# Single swaps in a minibinder against RatA

The target is RatA, the ribosome-associated toxin of the RatAB toxin-antitoxin module from Crossiella.

Target sequence: MRRVHLLAEVLGATPDEAFALLTDFARFPAIAEEVRSVQVFPGNPRHSAWEVTFRRGRLRWREWEKLDPAGASVEFGQTDGDFEHFRGAWRITETDTGCAVDFQVDFDFGIDSLAEAMDPVAERLLRRVMRSVLSGLFGEDTQLHDLPAHPGERNHP

Starting binder sequence: SRRDVERAIRRLETLFAELKRLRAAGASPEAIGRVQNQFDSGLPVLYQARREWAAEQARRNRNQ

In silico complex, binder last:
Amino acid sequence: MRRVHLLAEVLGATPDEAFALLTDFARFPAIAEEVRSVQVFPGNPRHSAWEVTFRRGRLRWREWEKLDPAGASVEFGQTDGDFEHFRGAWRITETDTGCAVDFQVDFDFGIDSLAEAMDPVAERLLRRVMRSVLSGLFGEDTQLHDLPAHPGERNHP
Amino acid sequence: SRRDVERAIRRLETLFAELKRLRAAGASPEAIGRVQNQFDSGLPVLYQARREWAAEQARRNRNQ
């Protein structure tokens, strides 16, 4: 299991404003070149279909999305696609100067013999994509922090 | 099919083992790069095989 965990310190935007920008997933292909397409299907929960460049091919998946506008958060998980596990959340909280946007996703491909070869590469790709999205949505003056994602970098209870 | 998934996995396992061997031996970037390209080209084959197997399982579940 791998995790991408990013924190963006956004200046001058409210949680409501950040939520509106963040949940418009169809904008992501224009921001991050690795994101080939995103198609959003309305509903409760909402769904989306993603295609992202990965090495010489493409990762494809569909996900459910539970939008909580009042809490300024989105939970999501794969319904169908190239991952074995893929689940995460966006959470937005107010700060004195704007808001903090927290993104995390847990994932793996479920192929133990290839995990060493595939999972770190996909982790770097997803981290790069999400950093590009956060910077592009909220501006170059947004402070981005990569939080520890590897099992060996976390204290075990 | 499941056999297609297993074949794609075995191919990638072989290529990854070769990459590790070449890196440990200090092989040239060109030699490492050729094997890396083969590995990267095998990933779409794996993804497609997994998608097809998942679709077959979904059909079987609906028919039960």

All structures and binding effects described here are computed, and however plausible they appear, none has been measured.

Step 1. Asn37Gln, in the binder's second helix, ranks about level with the starting design. Asn37 lies against the target's Arg56 and forms a hydrogen bond with it, whereas glutamine, the same amide on a longer stem, only grazes that arginine. Losing the bond has no evident cost, which suggests that it contributes little. The starting design is retained.

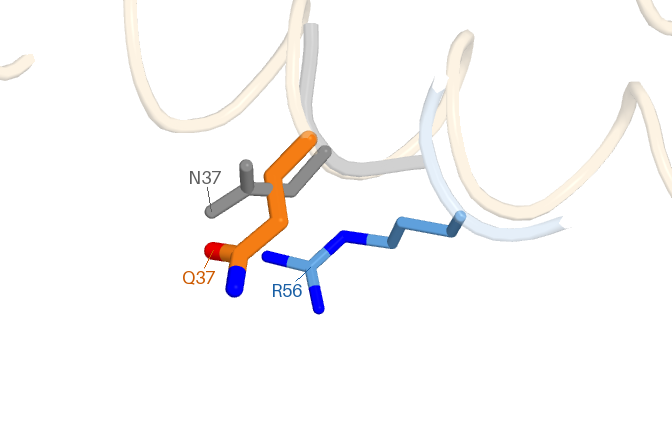
Asn37Gln beside the target's Arg56, with the old side chain in gray, the new one in orange and target residues in blue. These views use one predicted model apiece and draw its polar contacts as dashes; some don't hold up in repeat predictions, and the text doesn't count them.

Step 2. Leu12Thr, in the first helix, is predicted to bind far worse. Both side chains touch the target's Leu114, but the binder's Arg51 loses its hydrogen bond to the backbone of target Arg58. Threonine brings a hydroxyl to a nonpolar contact and is less suited to a helix, so it may disturb how the binder sits. Leu12 stays.

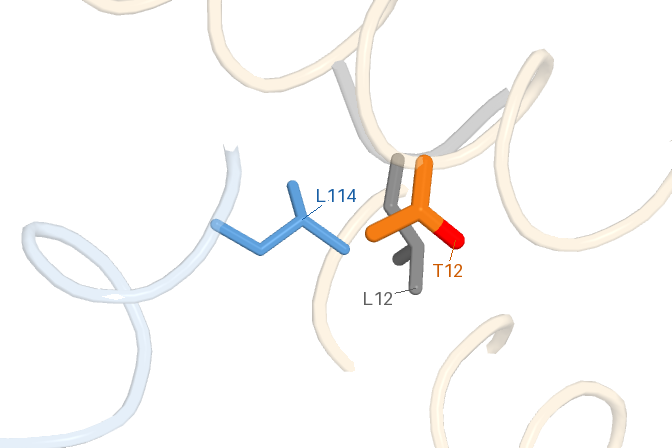
Leu12Thr with the target's Leu114.

Step 3. With Leu12Ala, predicted binding is essentially unchanged. Alanine still reaches the target's Leu114, although the binder's Ile9 no longer does. A small, nonpolar, helix-friendly residue is apparently sufficient in this setting, so lost bulk alone is unlikely to explain the threonine result. The swap is not adopted.

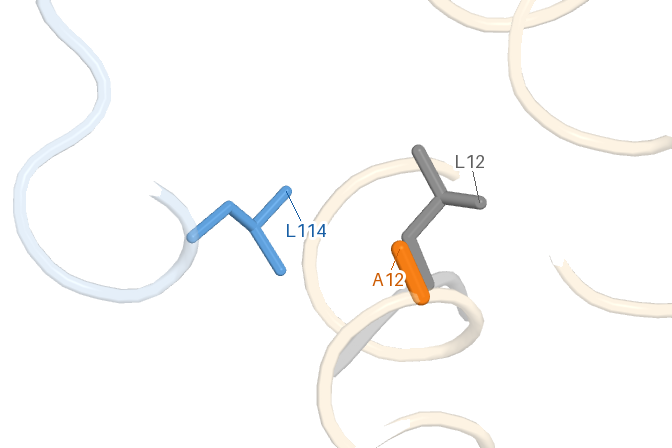
Leu12Ala with the target's Leu114.

Step 4. Arg50His, in the second helix, lowers predicted affinity. Arg50 donates a hydrogen bond to the backbone of the target's Phe109 and rests against target Ile111, while the shorter histidine makes no lasting contact with the target. The binder also loses the contact from Leu46 to target Met118 and the bond from Arg51 to the Arg58 backbone. Arginine's reach probably helps to secure this end of the helix, and Arg50 is kept.

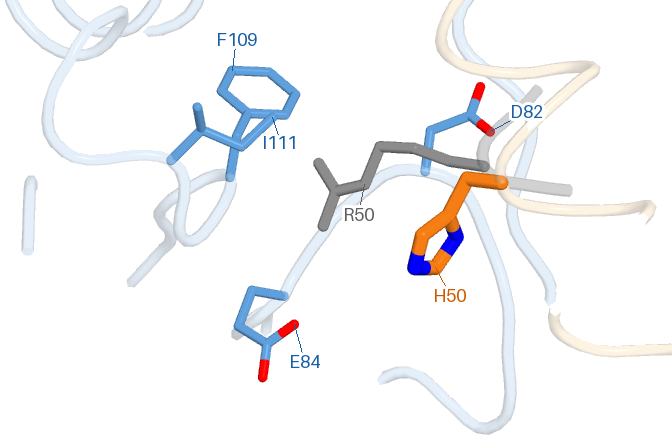
Arg50His with the target's Asp82, Glu84, Phe109 and Ile111.

Step 5. Phe16Trp, in the first helix, is predicted to bind more tightly. Tryptophan lies against Glu116 and Ala117 in a target helix, as phenylalanine does, while the binder's Ile9 slips away from target Leu114. The swap gains no new partner, but the larger ring system may cover the same patch more fully. The Trp16 variant becomes the best design so far.

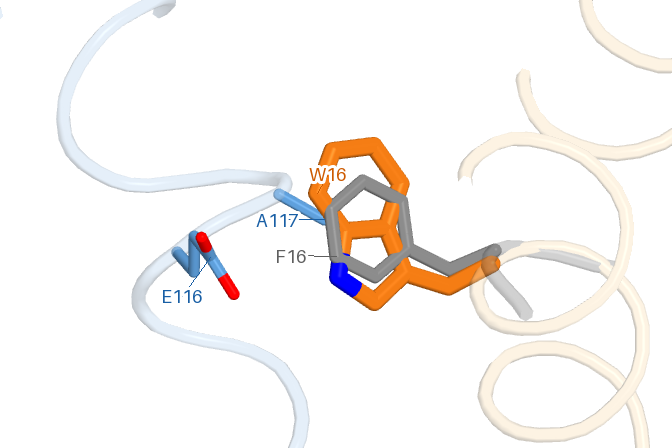
Phe16Trp with the target's Glu116 and Ala117.

Step 6. Leu43Lys, in the second helix, ranks far lower than the best design so far. Leu43 fits against the target's Arg55 and Met118, whereas lysine only brushes Phe54 and Met118. Three nearby contacts from binder to target also disappear: Asp40 against Arg55, Pro44 against Gly57 and Tyr47 against Phe54. A positive charge is probably a poor match for a largely nonpolar site bordered by an arginine, and the disruption appears to spread along the helix. The swap is discarded.

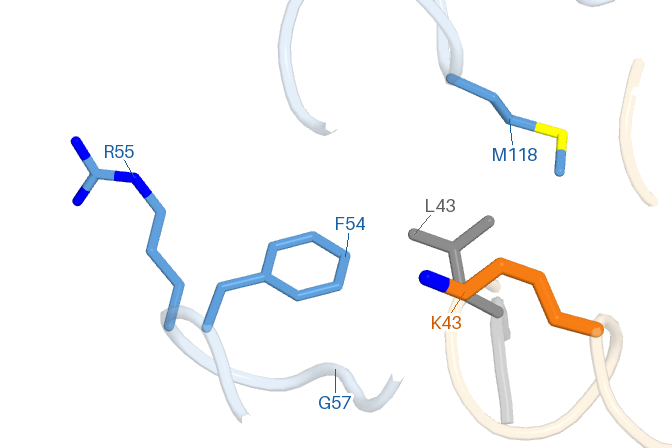
Leu43Lys with the target's Phe54, Arg55, Gly57 and Met118.

Step 7. Predicted binding is weaker with Asp40Gln, also in the second helix. Aspartate forms a salt bridge with Arg55 in a target loop. Neutral glutamine remains in contact with that arginine but cannot supply the opposite charge, which is the likeliest reason for the decline. Asp40 remains.

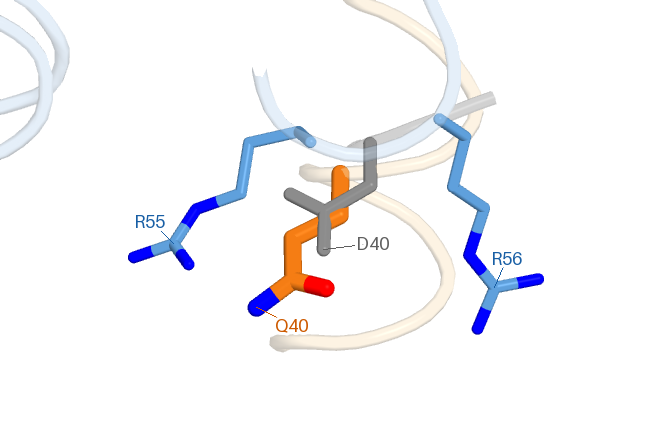
Asp40Gln with the target's Arg55 and Arg56.

Step 8. Leu12Ala, now made in the design that carries Trp16, is predicted to bind worse. Alanine again touches the target's Leu114, but this time the binder's Arg51 loses its bond to the backbone of target Arg58. Since Ile9 has already left Leu114 in this design, the full leucine side chain may matter more than it does in step 3. A swap tolerated in one sequence can thus be costly in a close relative. Leu12 is retained.

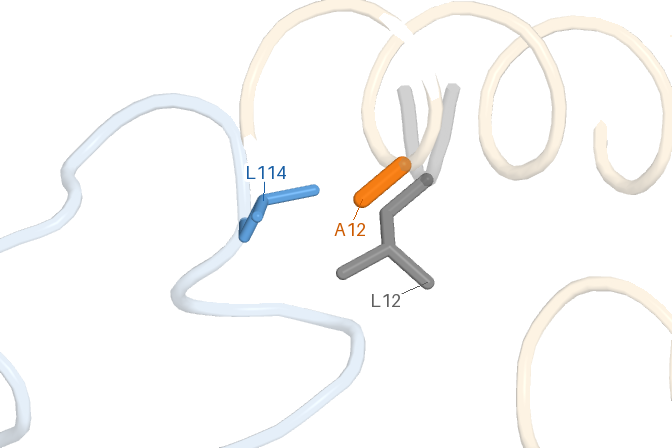
Leu12Ala in the Trp16 design, with the target's Leu114.

Step 9. Ser41Glu, in the second helix, leaves predicted affinity about where it is. Serine only skims the target's Arg56, and glutamate forms a salt bridge with it. The cost of drawing two charged groups partly out of water may offset their attraction. As in step 1, a polar link to Arg56 makes little difference, and the swap is not carried forward.

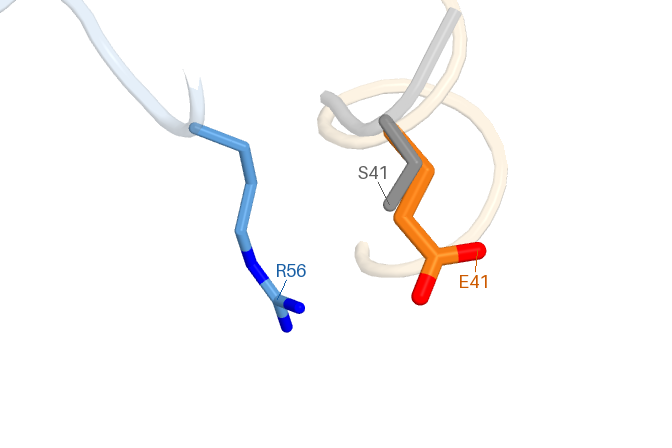
Ser41Glu with the target's Arg56.

Step 10. Tyr47Arg, in the second helix, is predicted to bind more weakly. In the best design so far, the tyrosine ring sits among the target's Phe54, Leu59, Asp82, Phe109 and Met118. Arginine keeps Phe54 and Asp82 and adds a hydrogen bond to the Arg58 backbone, but gives up the other three, all of them hydrophobic. The new bond seems not to compensate for the lost nonpolar packing, and the swap is dropped.

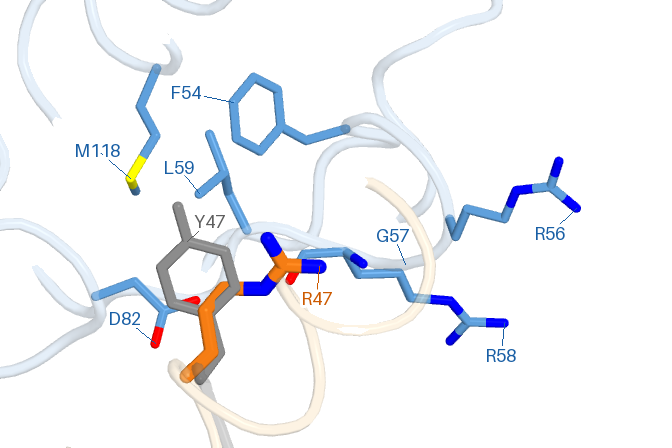
Tyr47Arg with the target's Phe54, Arg56, Gly57, Arg58, Leu59, Asp82 and Met118.

Step 11. Pro44Leu, midway along the binding face of the second helix, ranks lower. Proline and leucine both meet the target's Arg56 and Gly57, so the contacts do not explain the difference. Proline's compact ring, or the shape it imposes on the helix, may suit the close approach to this stretch of target. Pro44 stays.

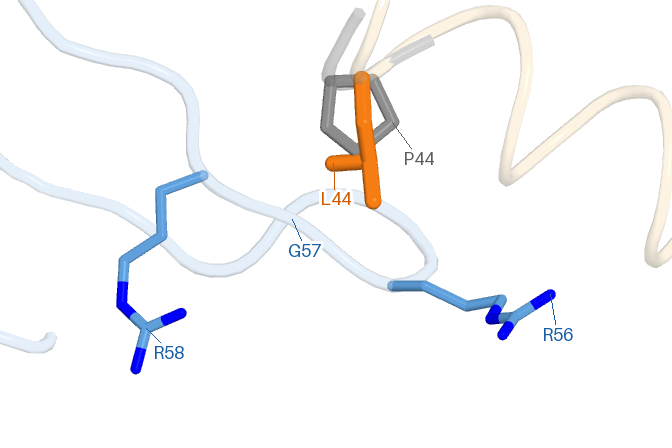
Pro44Leu with the target's Arg56, Gly57 and Arg58.

Step 12. For Leu43Pro, predicted affinity is far lower. Proline loses leucine's contact with the target's Met118 and retains only a faint one with Arg55. The binder's Phe39 now reaches Arg55, but its Arg51 loses the bond to the target's Arg58 backbone. A second proline directly before Pro44 may distort the helix, and, like lysine, it probably leaves leucine's nonpolar site poorly filled. Leu43 is kept.

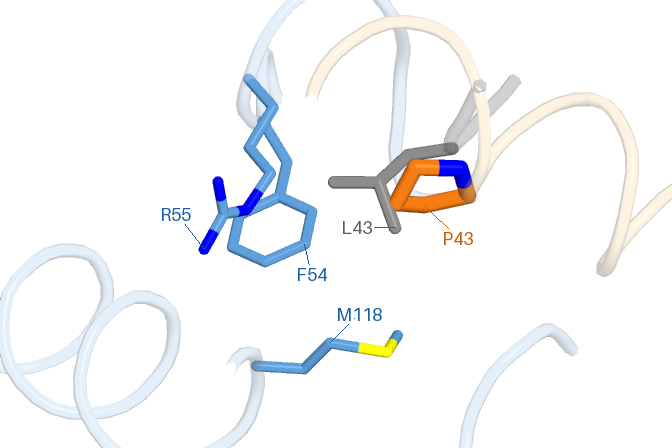
Leu43Pro with the target's Phe54, Arg55 and Met118.

Step 13. Pro44Lys is predicted to bind worse. Lysine stays against the target's Gly57 but loses Arg56, and its positive charge may be unwelcome beside this arginine-rich segment. Because uncharged leucine also ranks lower here, the loss of proline's particular shape is the simpler shared explanation. The best design so far is unchanged.

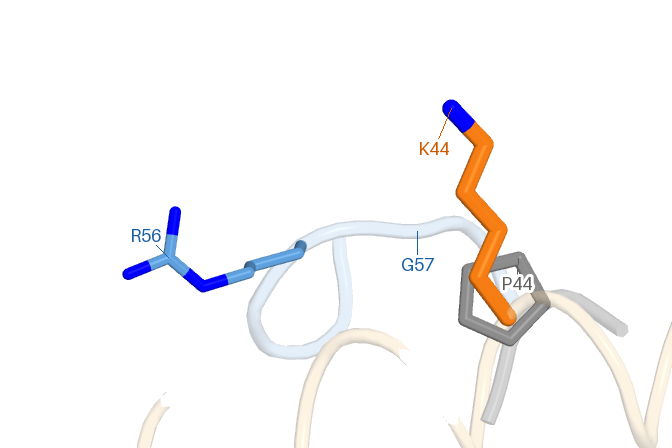
Pro44Lys with the target's Arg56 and Gly57.

Step 14. With Leu12Tyr, predicted binding is much weaker. Tyrosine preserves the contact with the target's Leu114, yet the binder's Arg51 loses both its bond to the Arg58 backbone and its contact with target Arg60. The bulky ring may shift the binder enough to affect this distant site. Every replacement tried at position 12 touches Leu114, so the quality of the fit seems to count for more than the contact itself. Leu12 remains.

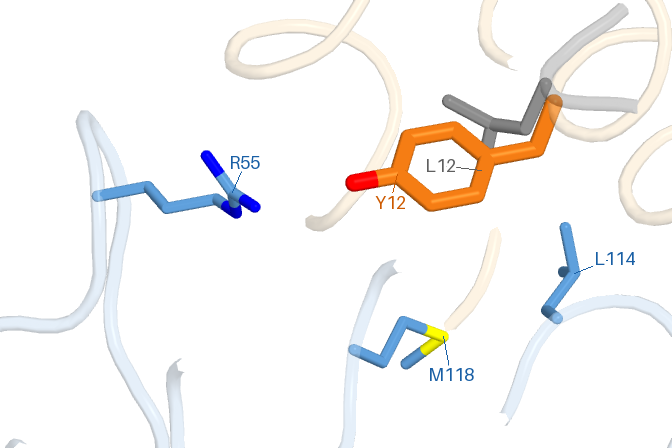
Leu12Tyr with the target's Arg55, Leu114 and Met118.

Step 15. Tyr47Phe gives higher predicted affinity. Phenylalanine keeps all of tyrosine's target neighbors, namely Phe54, Leu59, Asp82, Phe109 and Met118, and differs only in lacking the hydroxyl. That group makes no apparent hydrogen bond to the target, so removing it may avoid burying an unpaired polar atom in a mostly hydrophobic pocket. This reading also fits the lower rank of arginine in step 10. The design with Trp16 and Phe47 becomes the best design so far.

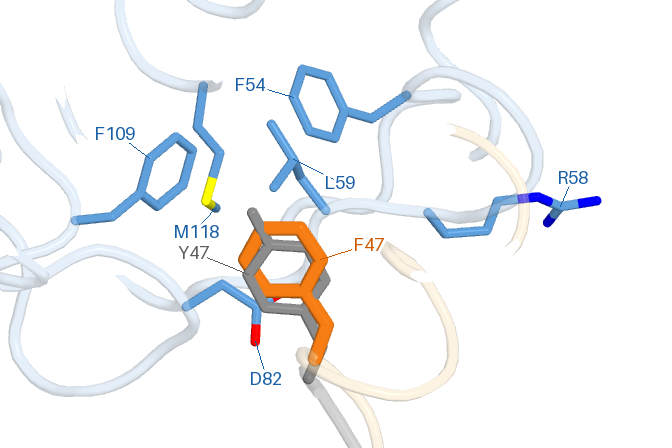
Tyr47Phe with the target's Phe54, Arg58, Leu59, Asp82, Phe109 and Met118.

Step 16. Trp16Met ranks lower than that design. Methionine holds on to the target's Ala117 but loses the contact with Glu116. A slim, flexible chain presumably covers less of the target helix than a broad ring, consistent with tryptophan's advantage over phenylalanine. Trp16 is retained.

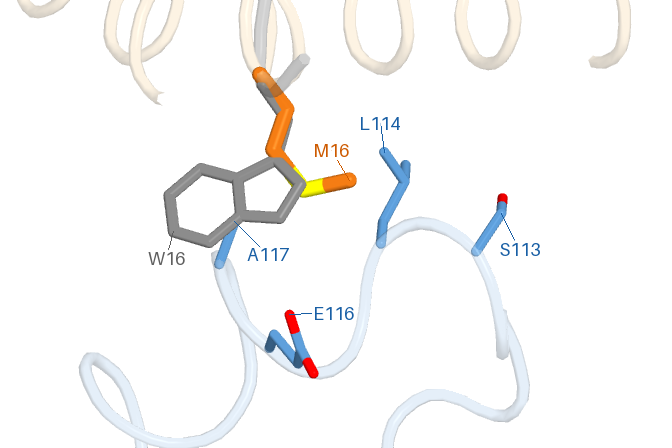
Trp16Met with the target's Ser113, Leu114, Glu116 and Ala117.

Step 17. Glu13Phe, in the first helix, is predicted to bind about equally well. Glutamate forms a hydrogen bond with the target's Ser113 and touches both that residue and Leu114. Phenylalanine simply leans on Ser113, while the binder's Ile9 regains its contact with Leu114. The losses and the gain may roughly cancel, and Glu13 is kept.

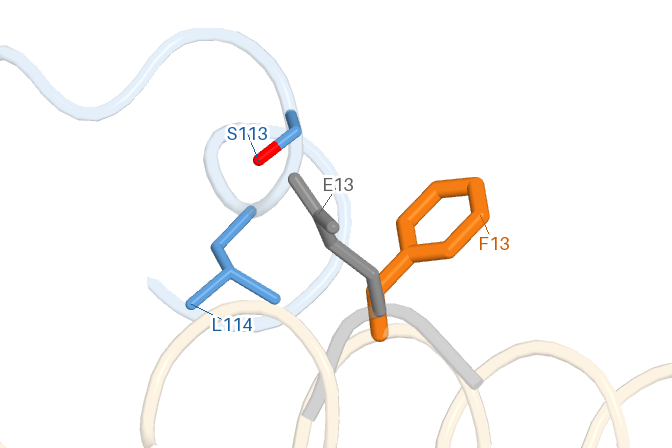
Glu13Phe with the target's Ser113 and Leu114.

The best design overall carries Phe16Trp and Tyr47Phe. It is predicted to bind far better than the starting design, and its interface is modeled with confidence.

Final binder sequence: SRRDVERAIRRLETLWAELKRLRAAGASPEAIGRVQNQFDSGLPVLFQARREWAAEQARRNRNQ

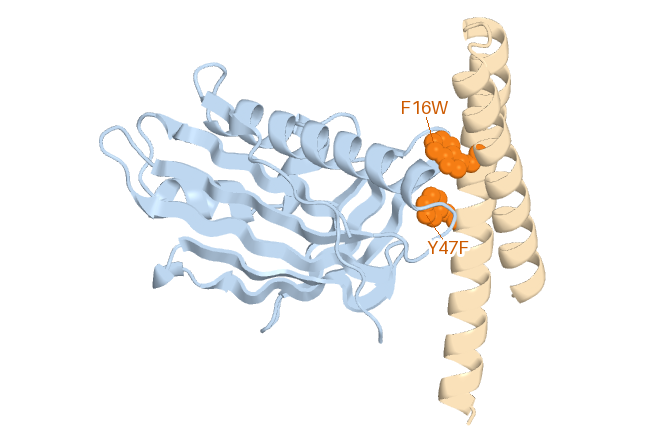
The final complex, with the target in pale blue, the binder in pale orange and the side chains that differ from the start as orange spheres.

Against this target, the predictions favor a binder with a well-fitted hydrophobic center. Binder position 47 does best with phenylalanine among the target's Phe54, Leu59, Phe109 and Met118, and position 43 with leucine against Arg55 and Met118. On the first helix, the preferred residues are a broad aromatic, tryptophan, at position 16 over target Glu116 and Ala117, and leucine at position 12 against Leu114. Proline is favored at position 44, beside target Arg56 and Gly57.

Around that center, the predictions favor an acidic residue at binder position 40 for the target's Arg55, and arginine at position 50 to reach the Phe109 backbone. The binder's Arg51, which bonds to the target's Arg58 backbone and pairs with Asp82, also looks worth preserving: every variant that loses the backbone bond ranks lower, although no swap tests this residue directly. Positions 13, 37 and 41 tolerate the swaps tried, and polar links to target Arg56 offer no clear predicted benefit. The changes to avoid are a positive charge at binder position 43, 44 or 47, proline at 43, shorter or bulkier hydroxyl-bearing residues or alanine at 12, a slimmer side chain at 16, and loss of the charge at 40 or the reach at 50.